The target was a DUF2059 domain-containing protein from Arcicella, and the binder was a minibinder of 63 residues.

Target sequence: MKAITFIILLLVSLTSFAQTDSAKVKDIKKLLEVSGTAKAVKTMMTQYMSMMKTNPAYKDAPEGFFDKVLTTIDFDELIMLYVPIYDKHFTHSEIKELIAYHESPIGKKVIEKQPLIMADSMQMGKAFGEKLGMKVYQQMLEEKGEAEETEEEENK

Starting binder sequence: DPESPQEKVIRALLEKAMEKQDKAVEELEKEGGDDDKKKKWGLVIGLVFATVLALAPLYNNQQ

Predicted structure:
Amino acid sequence: MKAITFIILLLVSLTSFAQTDSAKVKDIKKLLEVSGTAKAVKTMMTQYMSMMKTNPAYKDAPEGFFDKVLTTIDFDELIMLYVPIYDKHFTHSEIKELIAYHESPIGKKVIEKQPLIMADSMQMGKAFGEKLGMKVYQQMLEEKGEAEETEEEENK
Amino acid sequence: DPESPQEKVIRALLEKAMEKQDKAVEELEKEGGDDDKKKKWGLVIGLVFATVLALAPLYNNQQ
């Protein structure tokens, strides 16, 4: 084996390590976009600051403070905080799997429908709970005999 | 402007988080006592950022 061929194989190996690290970071950034996390940070921050402006607990804030915080945020810098976090908790292969899921038709549908499912679930849970609570309360009154005892006391 | 279903869900999540934030700030004001409004508003905003960064991935990845 020629010495030049051996040196080329070593250089390719080193380049592969660097490329792998750079490729994982690139894929994490793609995941933050296709998962909607980057958009959610912006939306939630905007809404939270709006809620702070009307919360009496913080009425002593300087005039315009929450608006100034919001306009001062560098969202690109803020979103980049996730890169080392995802790098720590997921392998590159797992990042690619998450991207594939979110790019799939079903993954896109889940992102679209999850907020609607949550809202519908809260509404149905409230209705179910109201019906059950009324039934149980009435059952407990009948089991204690309070209605029967009250009637007997009043009819005597 | 009518609020979308997505906005209603986000509001509910943030209202729950804000209740915890209000308690944490109230505890700080009892213990701190001293002068430093800069530290108070730093903590308040820090809690907002911590909340948003924690919730945003969960909101979009809930299954």

No laboratory measurements were used; the structures and the binding effects described here are all computational predictions.

## Variant 1

The first variant carried Arg11 to Leu, Gln21 to Ile, Leu53 to Trp and Asn60 to Lys. We would expect its binding to be far weaker than that of the parent, meaning the best design so far, which at this point was the starting design. In the parent, binder Leu53 on helix 2 sat against target Val41, Leu78 and Tyr82, and its backbone hydrogen bonded to Tyr82. Gln21 on helix 1 hydrogen bonded to target Tyr48 and Tyr58, and the Asn60 side chain, near the end of helix 2, bonded to the backbone of target Gly36. Arg11 made only marginal contact. The model did not settle on a dependable placement for the variant, so no new contacts could be read. Trp is much larger than Leu and may not have fitted at position 53, but the replacements came together and none can be singled out. The parent was retained.

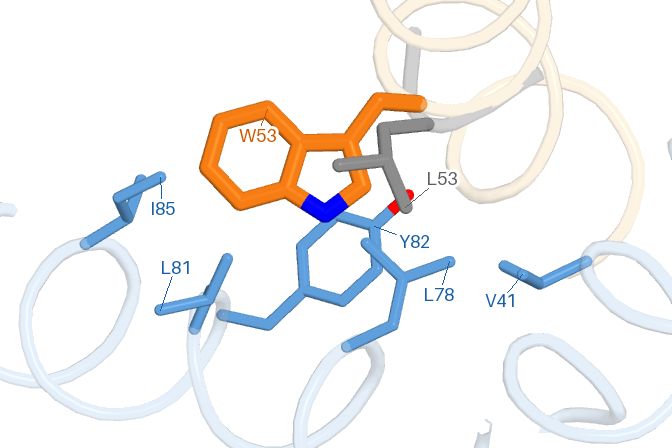
Close-up of Leu53 to Trp with target Val41, Leu78, Leu81, Tyr82 and Ile85; the old side chain is gray, the new one orange and the target's residues blue. These views use one predicted model apiece and draw its polar contacts as dashes; the text follows the consensus of the predictions, so the two can differ.

## Variant 2

This variant combined Glu15 to Lys with Asp22 to Glu, both on helix 1. Against the parent, the pair was predicted to leave the binder essentially unchanged. Glu15 had rested on target Met51, and Lys15 kept only a slight touch there, although the neighboring Arg11 now reached Met51. Asp22 had hydrogen bonded to target Tyr58; Glu22 bonded to target Asn55 instead and lay against Ala57 and Tyr58. Gln21 lost its hydrogen bond to Tyr58 and its contact with Tyr48, and gained contact with Met52. Glu has the same charge as Asp and one more carbon, which probably let it find substitute contacts. The parent was retained.

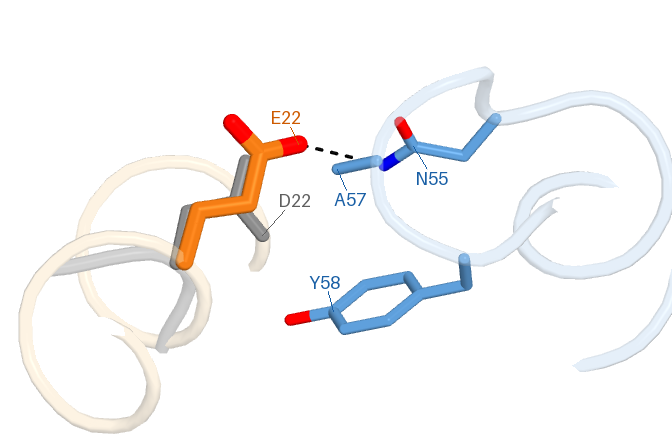
Close-up of Asp22 to Glu with target Asn55, Ala57 and Tyr58.

## Variant 3

Leu14 to Ala and Phe49 to Pro were introduced together. This was likely a far poorer binder than the parent. Leu14, on helix 1, had been in contact with target Gln47, Tyr48 and Met51. Phe49, on helix 2, had filled a space beside target Met45, Ile73 and Leu78. No reliable placement was predicted for the variant, so the new contacts are unknown. Pro is a poor fit inside a helix and lacks the bulk of Phe, while Ala removes most of the Leu side chain; either change could have been damaging, and the test does not separate them. The parent was retained.

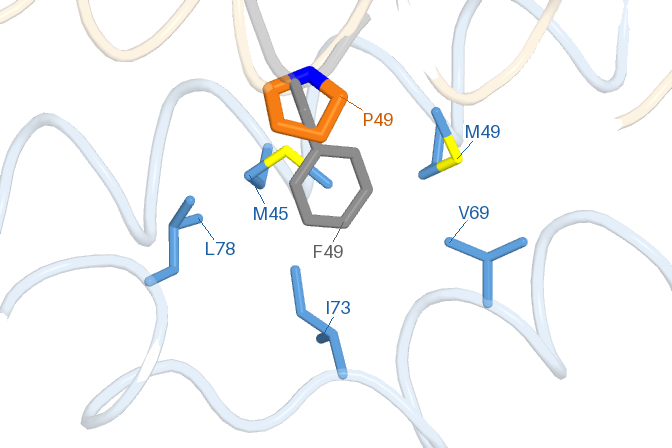
Close-up of Phe49 to Pro with target Met45, Met49, Val69, Ile73 and Leu78.

## Variant 4

Here Arg11 was changed to Tyr and Met18 to Phe. With these replacements, the binder likely ranked below the parent. Tyr11 made firmer contact with target Met51 than Arg11 had. Met18, on helix 1, had touched target Tyr48, Met51, Met52 and Asn55; Phe18 kept most of these but exchanged Asn55 for Tyr58. Glu15 lost its contact with Met51. The contacts were largely preserved and do not clearly explain the decline. One possibility is that the rigid ring of Phe suited this site less well than the flexible Met chain, but Tyr11 may have contributed. The parent was retained.

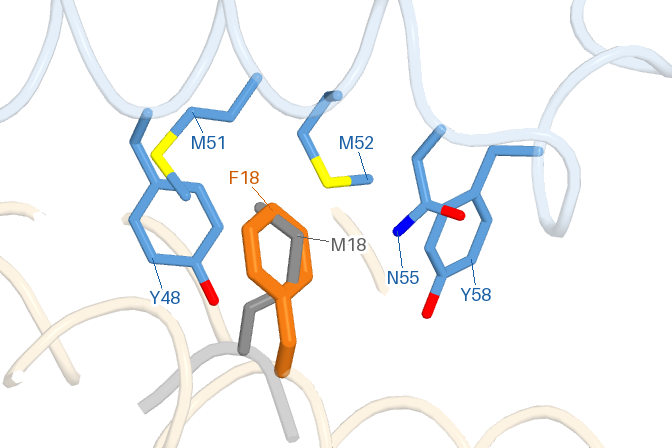
Close-up of Met18 to Phe with target Tyr48, Met51, Met52, Asn55 and Tyr58.

## Variant 5

The next variant carried Val9 to Ile and Gln62 to Ala. It was not expected to change binding to the target appreciably. Val9, on helix 1, had rested on target Pro115, Met118 and Ala119; Ile9 kept the first two and gave up Ala119. Gln62, in the tail after helix 2, had lain against target Gln114, and Ala62 had no lasting contact. Val and Ile are both nonpolar and close in size, which may be why the exchange at position 9 made so little difference. The parent was retained.

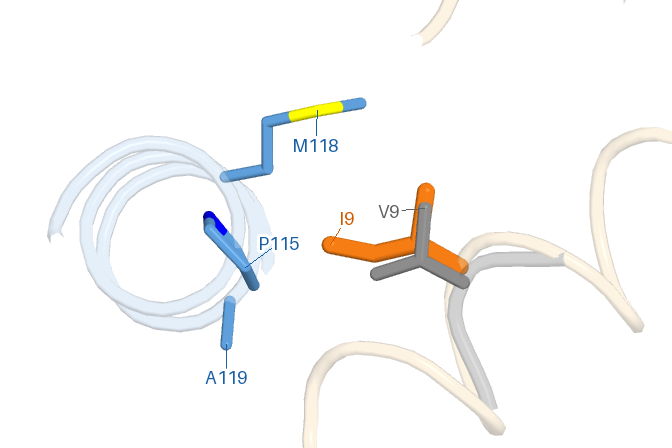
Close-up of Val9 to Ile with target Pro115, Met118 and Ala119.

## Variant 6

Trp41 to Tyr and Asn60 to Val, both on helix 2, were made together. For this variant, we would expect binding to be stronger than the parent's. Trp41 had sat among target Tyr58, Asp60, Ala61, Phe65 and Phe66. Tyr41 kept all of these neighbors, and its side chain added hydrogen bonds to the backbone of Tyr58 and Ala61 and to Asp60. Asn60 gave up its hydrogen bond to the Gly36 backbone, and Val60 lay against target Thr37 instead. Tyr is aromatic like Trp but carries a hydroxyl group, which probably accounts for the added polar contacts. How much each replacement contributed is unknown. Tyr41 and Val60 were both carried forward in the new parent.

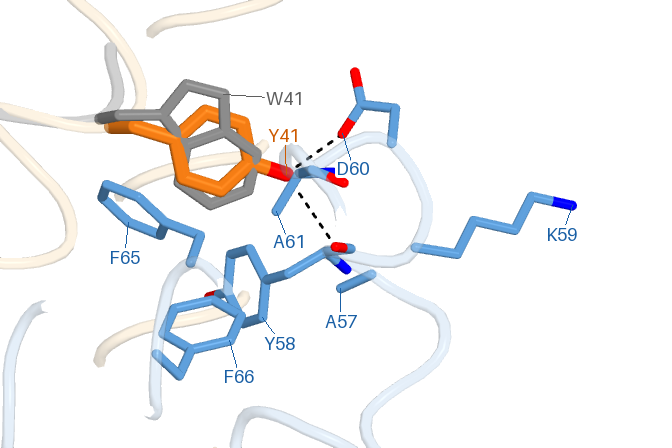
Close-up of Trp41 to Tyr with target Ala57, Tyr58, Lys59, Asp60, Ala61, Phe65 and Phe66.

## Variant 7

This variant combined Pro2 to Ala, Asp22 to Glu, Lys37 to Pro and Phe49 to Val. Against the parent, the set was predicted to leave the binder about as good as before. Pro2 touched nothing on the target, and neither did Ala2. Glu22 kept the hydrogen bond to target Asn55, lost the one to Tyr58 and gained contact with Ala57. Lys37, at the start of helix 2, lost its salt bridge with target Asp60 on becoming Pro. Phe49 had contacted target Met45, Ile73 and Leu78, whereas Val49 reached only Met45. Val48 gained contact with Met45 and Tyr59 with Met118, which may have offset some of the losses. The parent was retained.

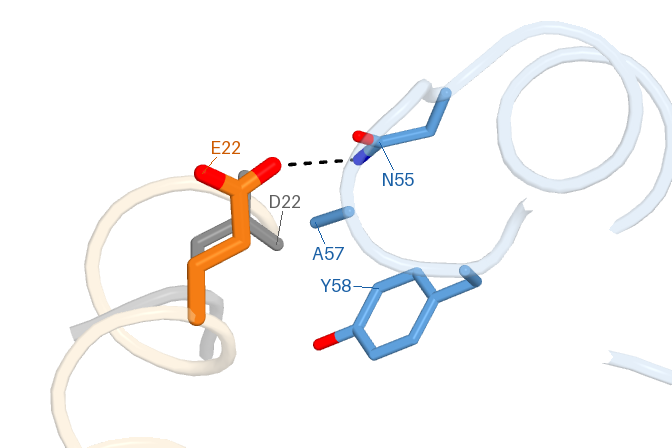
Close-up of Asp22 to Glu with target Asn55, Ala57 and Tyr58.

## Variant 8

Leu14 to Phe, Val44 to Phe, Ala56 to Val and Gln63 to Ser were tested as a group. This was likely a far poorer binder than the parent. Leu14 had touched target Met44, Gln47, Tyr48 and Met51; Val44 had rested on Tyr58; and Ala56 had lain against Ala40 and Val41. Gln63 had no steady contact. The prediction gave no trustworthy placement, so the replacements' own contacts cannot be described. Three of the changes added bulk at the interface, and crowding is a plausible cause, though which site was responsible cannot be told. The parent was retained.

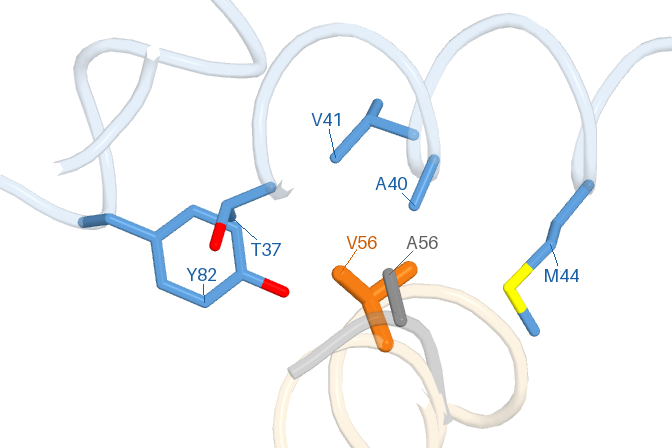
Close-up of Ala56 to Val with target Thr37, Ala40, Val41, Met44 and Tyr82.

## Variant 9

Leu14 to Lys and Gln21 to Ala were both placed on helix 1. With them, the binder likely ranked far below the parent. Leu14 had been in contact with target Met44, Gln47, Tyr48 and Met51, and Lys14 held none of them. Gln21 had hydrogen bonded to target Tyr48 and Tyr58, and Ala21, which has no polar group in its side chain, made no steady contact. Nearby, Glu15 lost Met51, and Asp22 lost its hydrogen bond to Asn55 and its packing against Tyr58. A charged Lys probably suits the mostly nonpolar surroundings of position 14 poorly, but the loss of Gln21 may have mattered as well. The parent was retained.

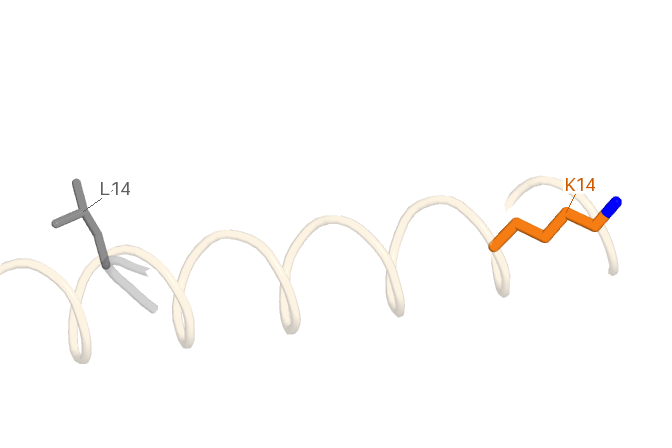
Close-up of Leu14 to Lys, with the old binder laid onto the new pose; no target residue is close enough to be drawn.

## Variant 10

The replacements in this variant were Asp22 to Ile, Val48 to Ala, Pro57 to Leu and Gln62 to Gly. Together they were expected to help binding to the target. Asp22 gave up hydrogen bonds to target Asn55 and Tyr58, while Ile22 lay against Ala57 and Tyr58. On helix 2, Ala48 kept contact with target Tyr48 but not Met49, and Leu57 exchanged Thr37 for Tyr86 while staying on Tyr82. Gly62 all but lost Gln114. The backbone of Ala17 gained a hydrogen bond to Tyr48, whereas Met18, Thr51 and Leu55 each lost a contact. Nonpolar Ile and Leu probably suited the carbon-rich surfaces beside them, but the gain belongs to the group. All of these replacements were carried forward in the new parent.

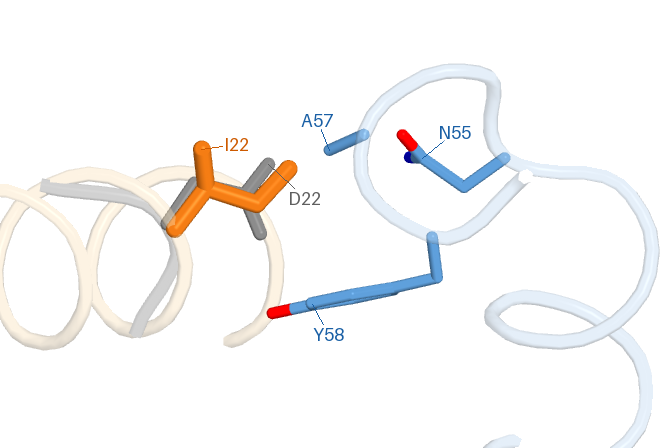
Close-up of Asp22 to Ile with target Asn55, Ala57 and Tyr58.

## Variant 11

Gln21 to Met and Phe49 to Ser were made together. For this variant, we would expect binding to be far weaker than the parent's. Gln21 had hydrogen bonded to target Tyr48 and Tyr58; Met21 touched both, along with Met52, but formed no hydrogen bonds. Phe49 had been in contact with target Met45, Met49, Ile73 and Leu78, and Ser49 only grazed Met45 and Leu78. Ser is small and polar, so it probably left the nonpolar space at position 49 poorly filled. The loss of Gln21 may also have contributed. The parent was retained.

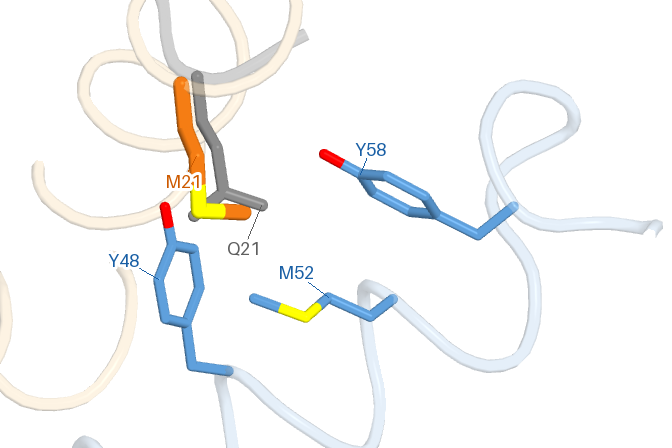
Close-up of Gln21 to Met with target Tyr48, Met52 and Tyr58.

## Variant 12

This variant carried Ile22 to Phe and Gln63 to Ile. Against the parent, it was predicted to be a far poorer binder. Ile22 had rested on target Ala57 and Tyr58, and Phe22 kept only Ala57. At the end of the chain, Gln63 had touched target Met118, and Ile63 moved to Val110. The backbone of Tyr59 gained a hydrogen bond to Gln114. Phe may have been too large for position 22, but the modest changes in contact do not account for so large a drop. The parent was retained.

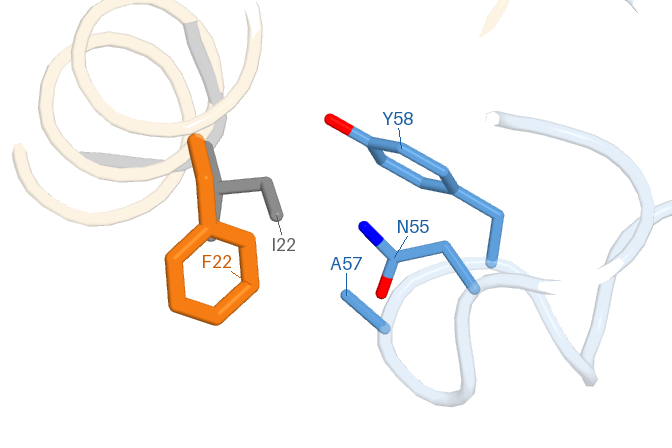
Close-up of Ile22 to Phe with target Asn55, Ala57 and Tyr58.

## Variant 13

Met18 to Leu, on helix 1, was paired with Leu58 to Lys, on helix 2. This was likely a better binder than the parent. Met18 had lain against target Tyr48, Met51 and Met52, with its backbone hydrogen bonded to Tyr48. Leu18 kept all of this and added Asn55. Position 58 had no steady contact with the target before or after. Val44 gained contact with target Phe66. Leu is nonpolar like Met but more compact, which may have suited this site; a contribution from Lys58 cannot be excluded. Leu18 and Lys58 were both carried forward in the new parent.

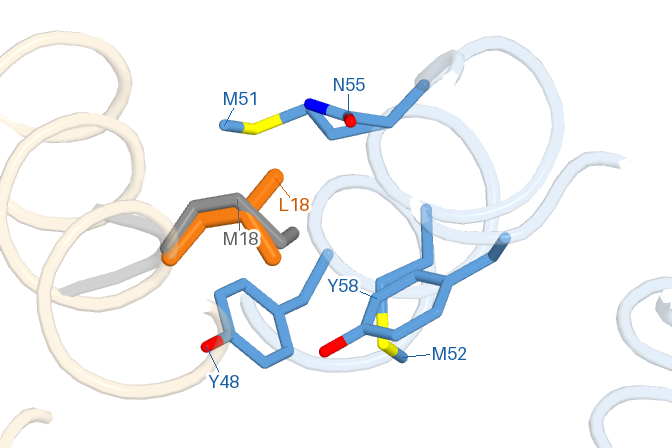
Close-up of Met18 to Leu with target Tyr48, Met51, Met52, Asn55 and Tyr58.

## Variant 14

Gln6 to Ile, Leu14 to Ser, Ala17 to Phe and Ile22 to Tyr were all placed on helix 1. With these, the binder likely ranked far below the parent. Ile6 kept only a trace of the contact Gln6 had made with target Pro115. Ser14 held Tyr48 and Met51 but lost Met44 and Gln47. Phe17, like Ala17, only brushed Tyr48, and Tyr22 kept Ala57 but lost Tyr58. Elsewhere, the backbone hydrogen bond from Leu18 to Tyr48 disappeared. The small, polar Ser probably filled the space at position 14 less well than Leu, but the blame cannot be divided among the replacements. The parent was retained.

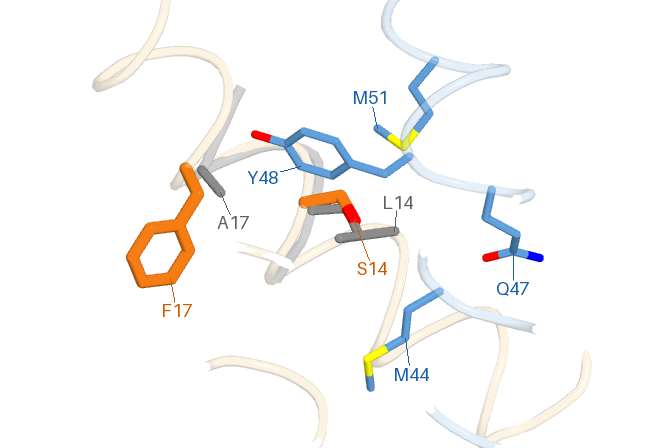
Close-up of Leu14 to Ser and Ala17 to Phe with target Met44, Gln47, Tyr48 and Met51.

## Variant 15

The next variant carried Arg11 to Lys, Leu14 to Asp, Glu15 to Ile and Val52 to Ile. It was expected to hurt binding to the target badly. Leu14 had occupied its usual place beside target Met44, Gln47, Tyr48 and Met51. Glu15 had rested on Met51, and Val52, on helix 2, on Val41, Met44, Met45 and Tyr48. Arg11 had only a weak touch on Gln47. The model gave no dependable placement, leaving the new contacts unknown. Asp puts a negative charge where a nonpolar side chain had been, which is a likely source of trouble, but the other replacements were not tested apart from it. The parent was retained.

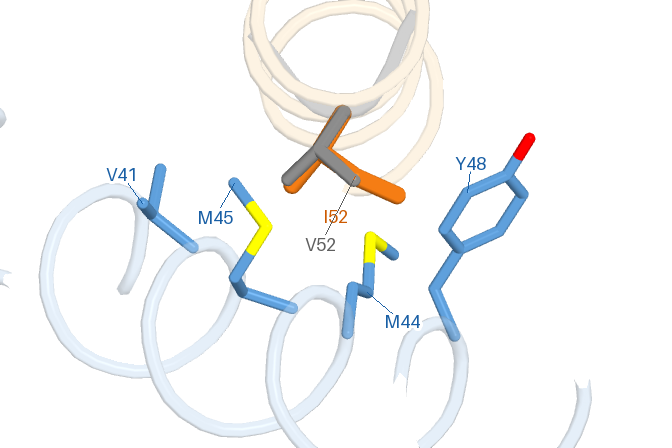
Close-up of Val52 to Ile with target Val41, Met44, Met45 and Tyr48.

## Variant 16

Val9 to Ile and Leu14 to Tyr were combined on helix 1. For this variant, we would expect binding to be weaker than the parent's. Ile9 touched target Pro115 and Met118, where Val9 had touched Met118 and Ala119. Tyr14 kept every neighbor of Leu14 and added a hydrogen bond to Gln47. On helix 2, however, Val44 lost Phe66, Phe49 lost Met49 and Leu57 lost Tyr86. Since Val9 to Ile had made little difference in an earlier pairing, the larger Tyr14 is the likelier cause, perhaps by disturbing the fit of helix 2. The parent was retained.

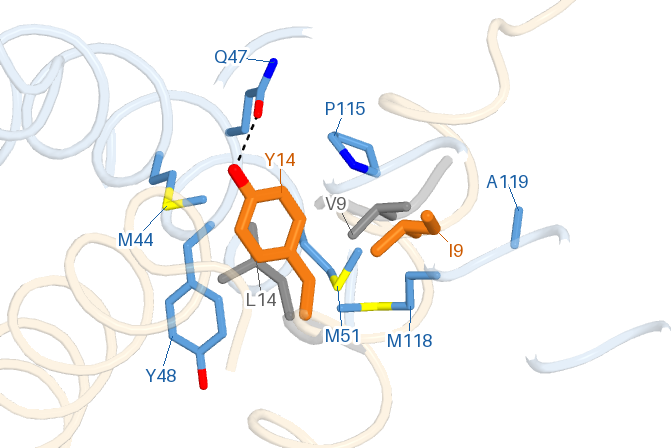
Close-up of Leu14 to Tyr and Val9 to Ile with target Met44, Gln47, Tyr48, Met51, Pro115, Met118 and Ala119.

## Variant 17

Lys37 to Pro and Tyr41 to Trp were made at the start of helix 2. Against the parent, the pair was predicted to leave the binder about as good as before. Pro37 lost the contact Lys37 had made with target Asp60. Trp41 lost the hydrogen bonds of Tyr41 to Asp60 and to the backbone of Tyr58 and Ala61, but stayed against Tyr58, Asp60, Ala61 and Phe65 and gained Pro62 in place of Phe66. Val44 also lost Phe66. The broad aromatic surface of Trp probably compensated for the missing hydrogen bonds. The parent was retained.

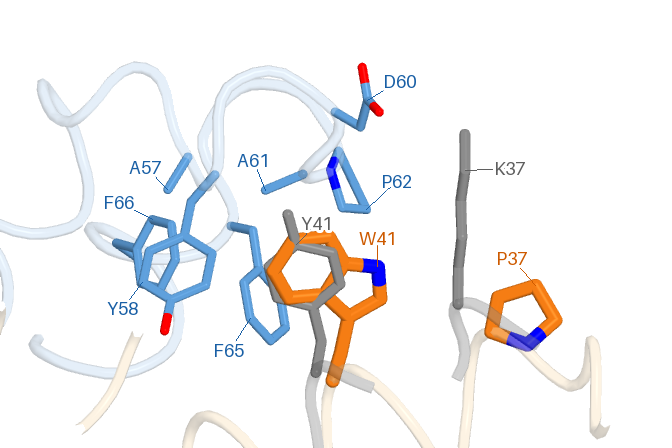
Close-up of Tyr41 to Trp and Lys37 to Pro with target Ala57, Tyr58, Asp60, Ala61, Pro62, Phe65 and Phe66.

## Final design

The best design overall was Variant 13, which was predicted to bind far better than the starting design. It combined Leu18, Ile22, Tyr41, Ala48, Leu57, Lys58, Val60 and Gly62.

Final binder sequence: DPESPQEKVIRALLEKALEKQIKAVEELEKEGGDDDKKKKYGLVIGLAFATVLALALKYVNGQ

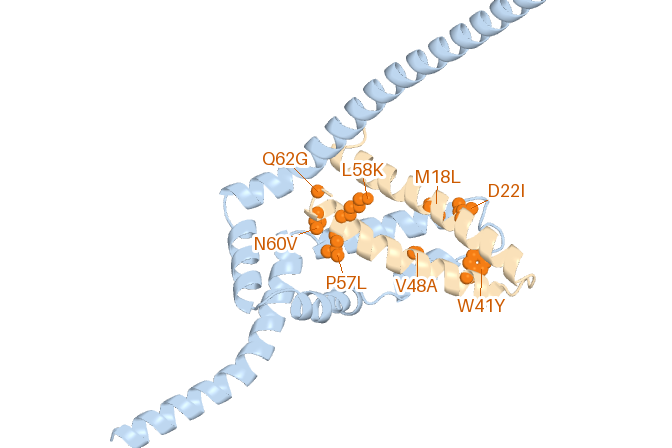
The whole final complex, with the target pale blue, the binder pale orange and the side chains that differ from the start shown as orange spheres.

## What this target wants from a binder

The predictions favor two helices that present mostly nonpolar side chains, with a few well-placed polar ones. On helix 1, position 14 should stay Leu: every variant that replaced it, whether with a smaller, larger, polar or charged residue, was predicted to be worse, although always alongside other changes. Position 18 favored Leu over Met, and Phe appeared in a weaker variant. Position 22 accepted Asp or Glu, did better with Ile as part of a group, and did badly in the variants with Phe or Tyr. Gln21 is best kept for its hydrogen bonds to target Tyr48 and Tyr58, since Ile, Ala and Met all appeared in much weaker variants.

On helix 2, position 41 calls for a large aromatic residue. Tyr arrived with a gain, but the later return to Trp cost little, so its advantage is uncertain. Position 49 needs nonpolar bulk: Phe served well and Val was tolerated, while Ser and Pro appeared in much weaker variants. Leu57 and Val60 came with gains and extend the nonpolar contact. Val52, Leu53 and Ala56 are best left alone, because the variants that enlarged them lost heavily, though never through those changes alone.

The edges are more forgiving. Val9 to Ile, Lys37 to Pro and the loss of the Gln62 side chain all occurred without a clear penalty. The main things to avoid are charge or poor fit at position 14, small or helix-breaking residues at position 49, and added bulk where the helices already sit close to the target.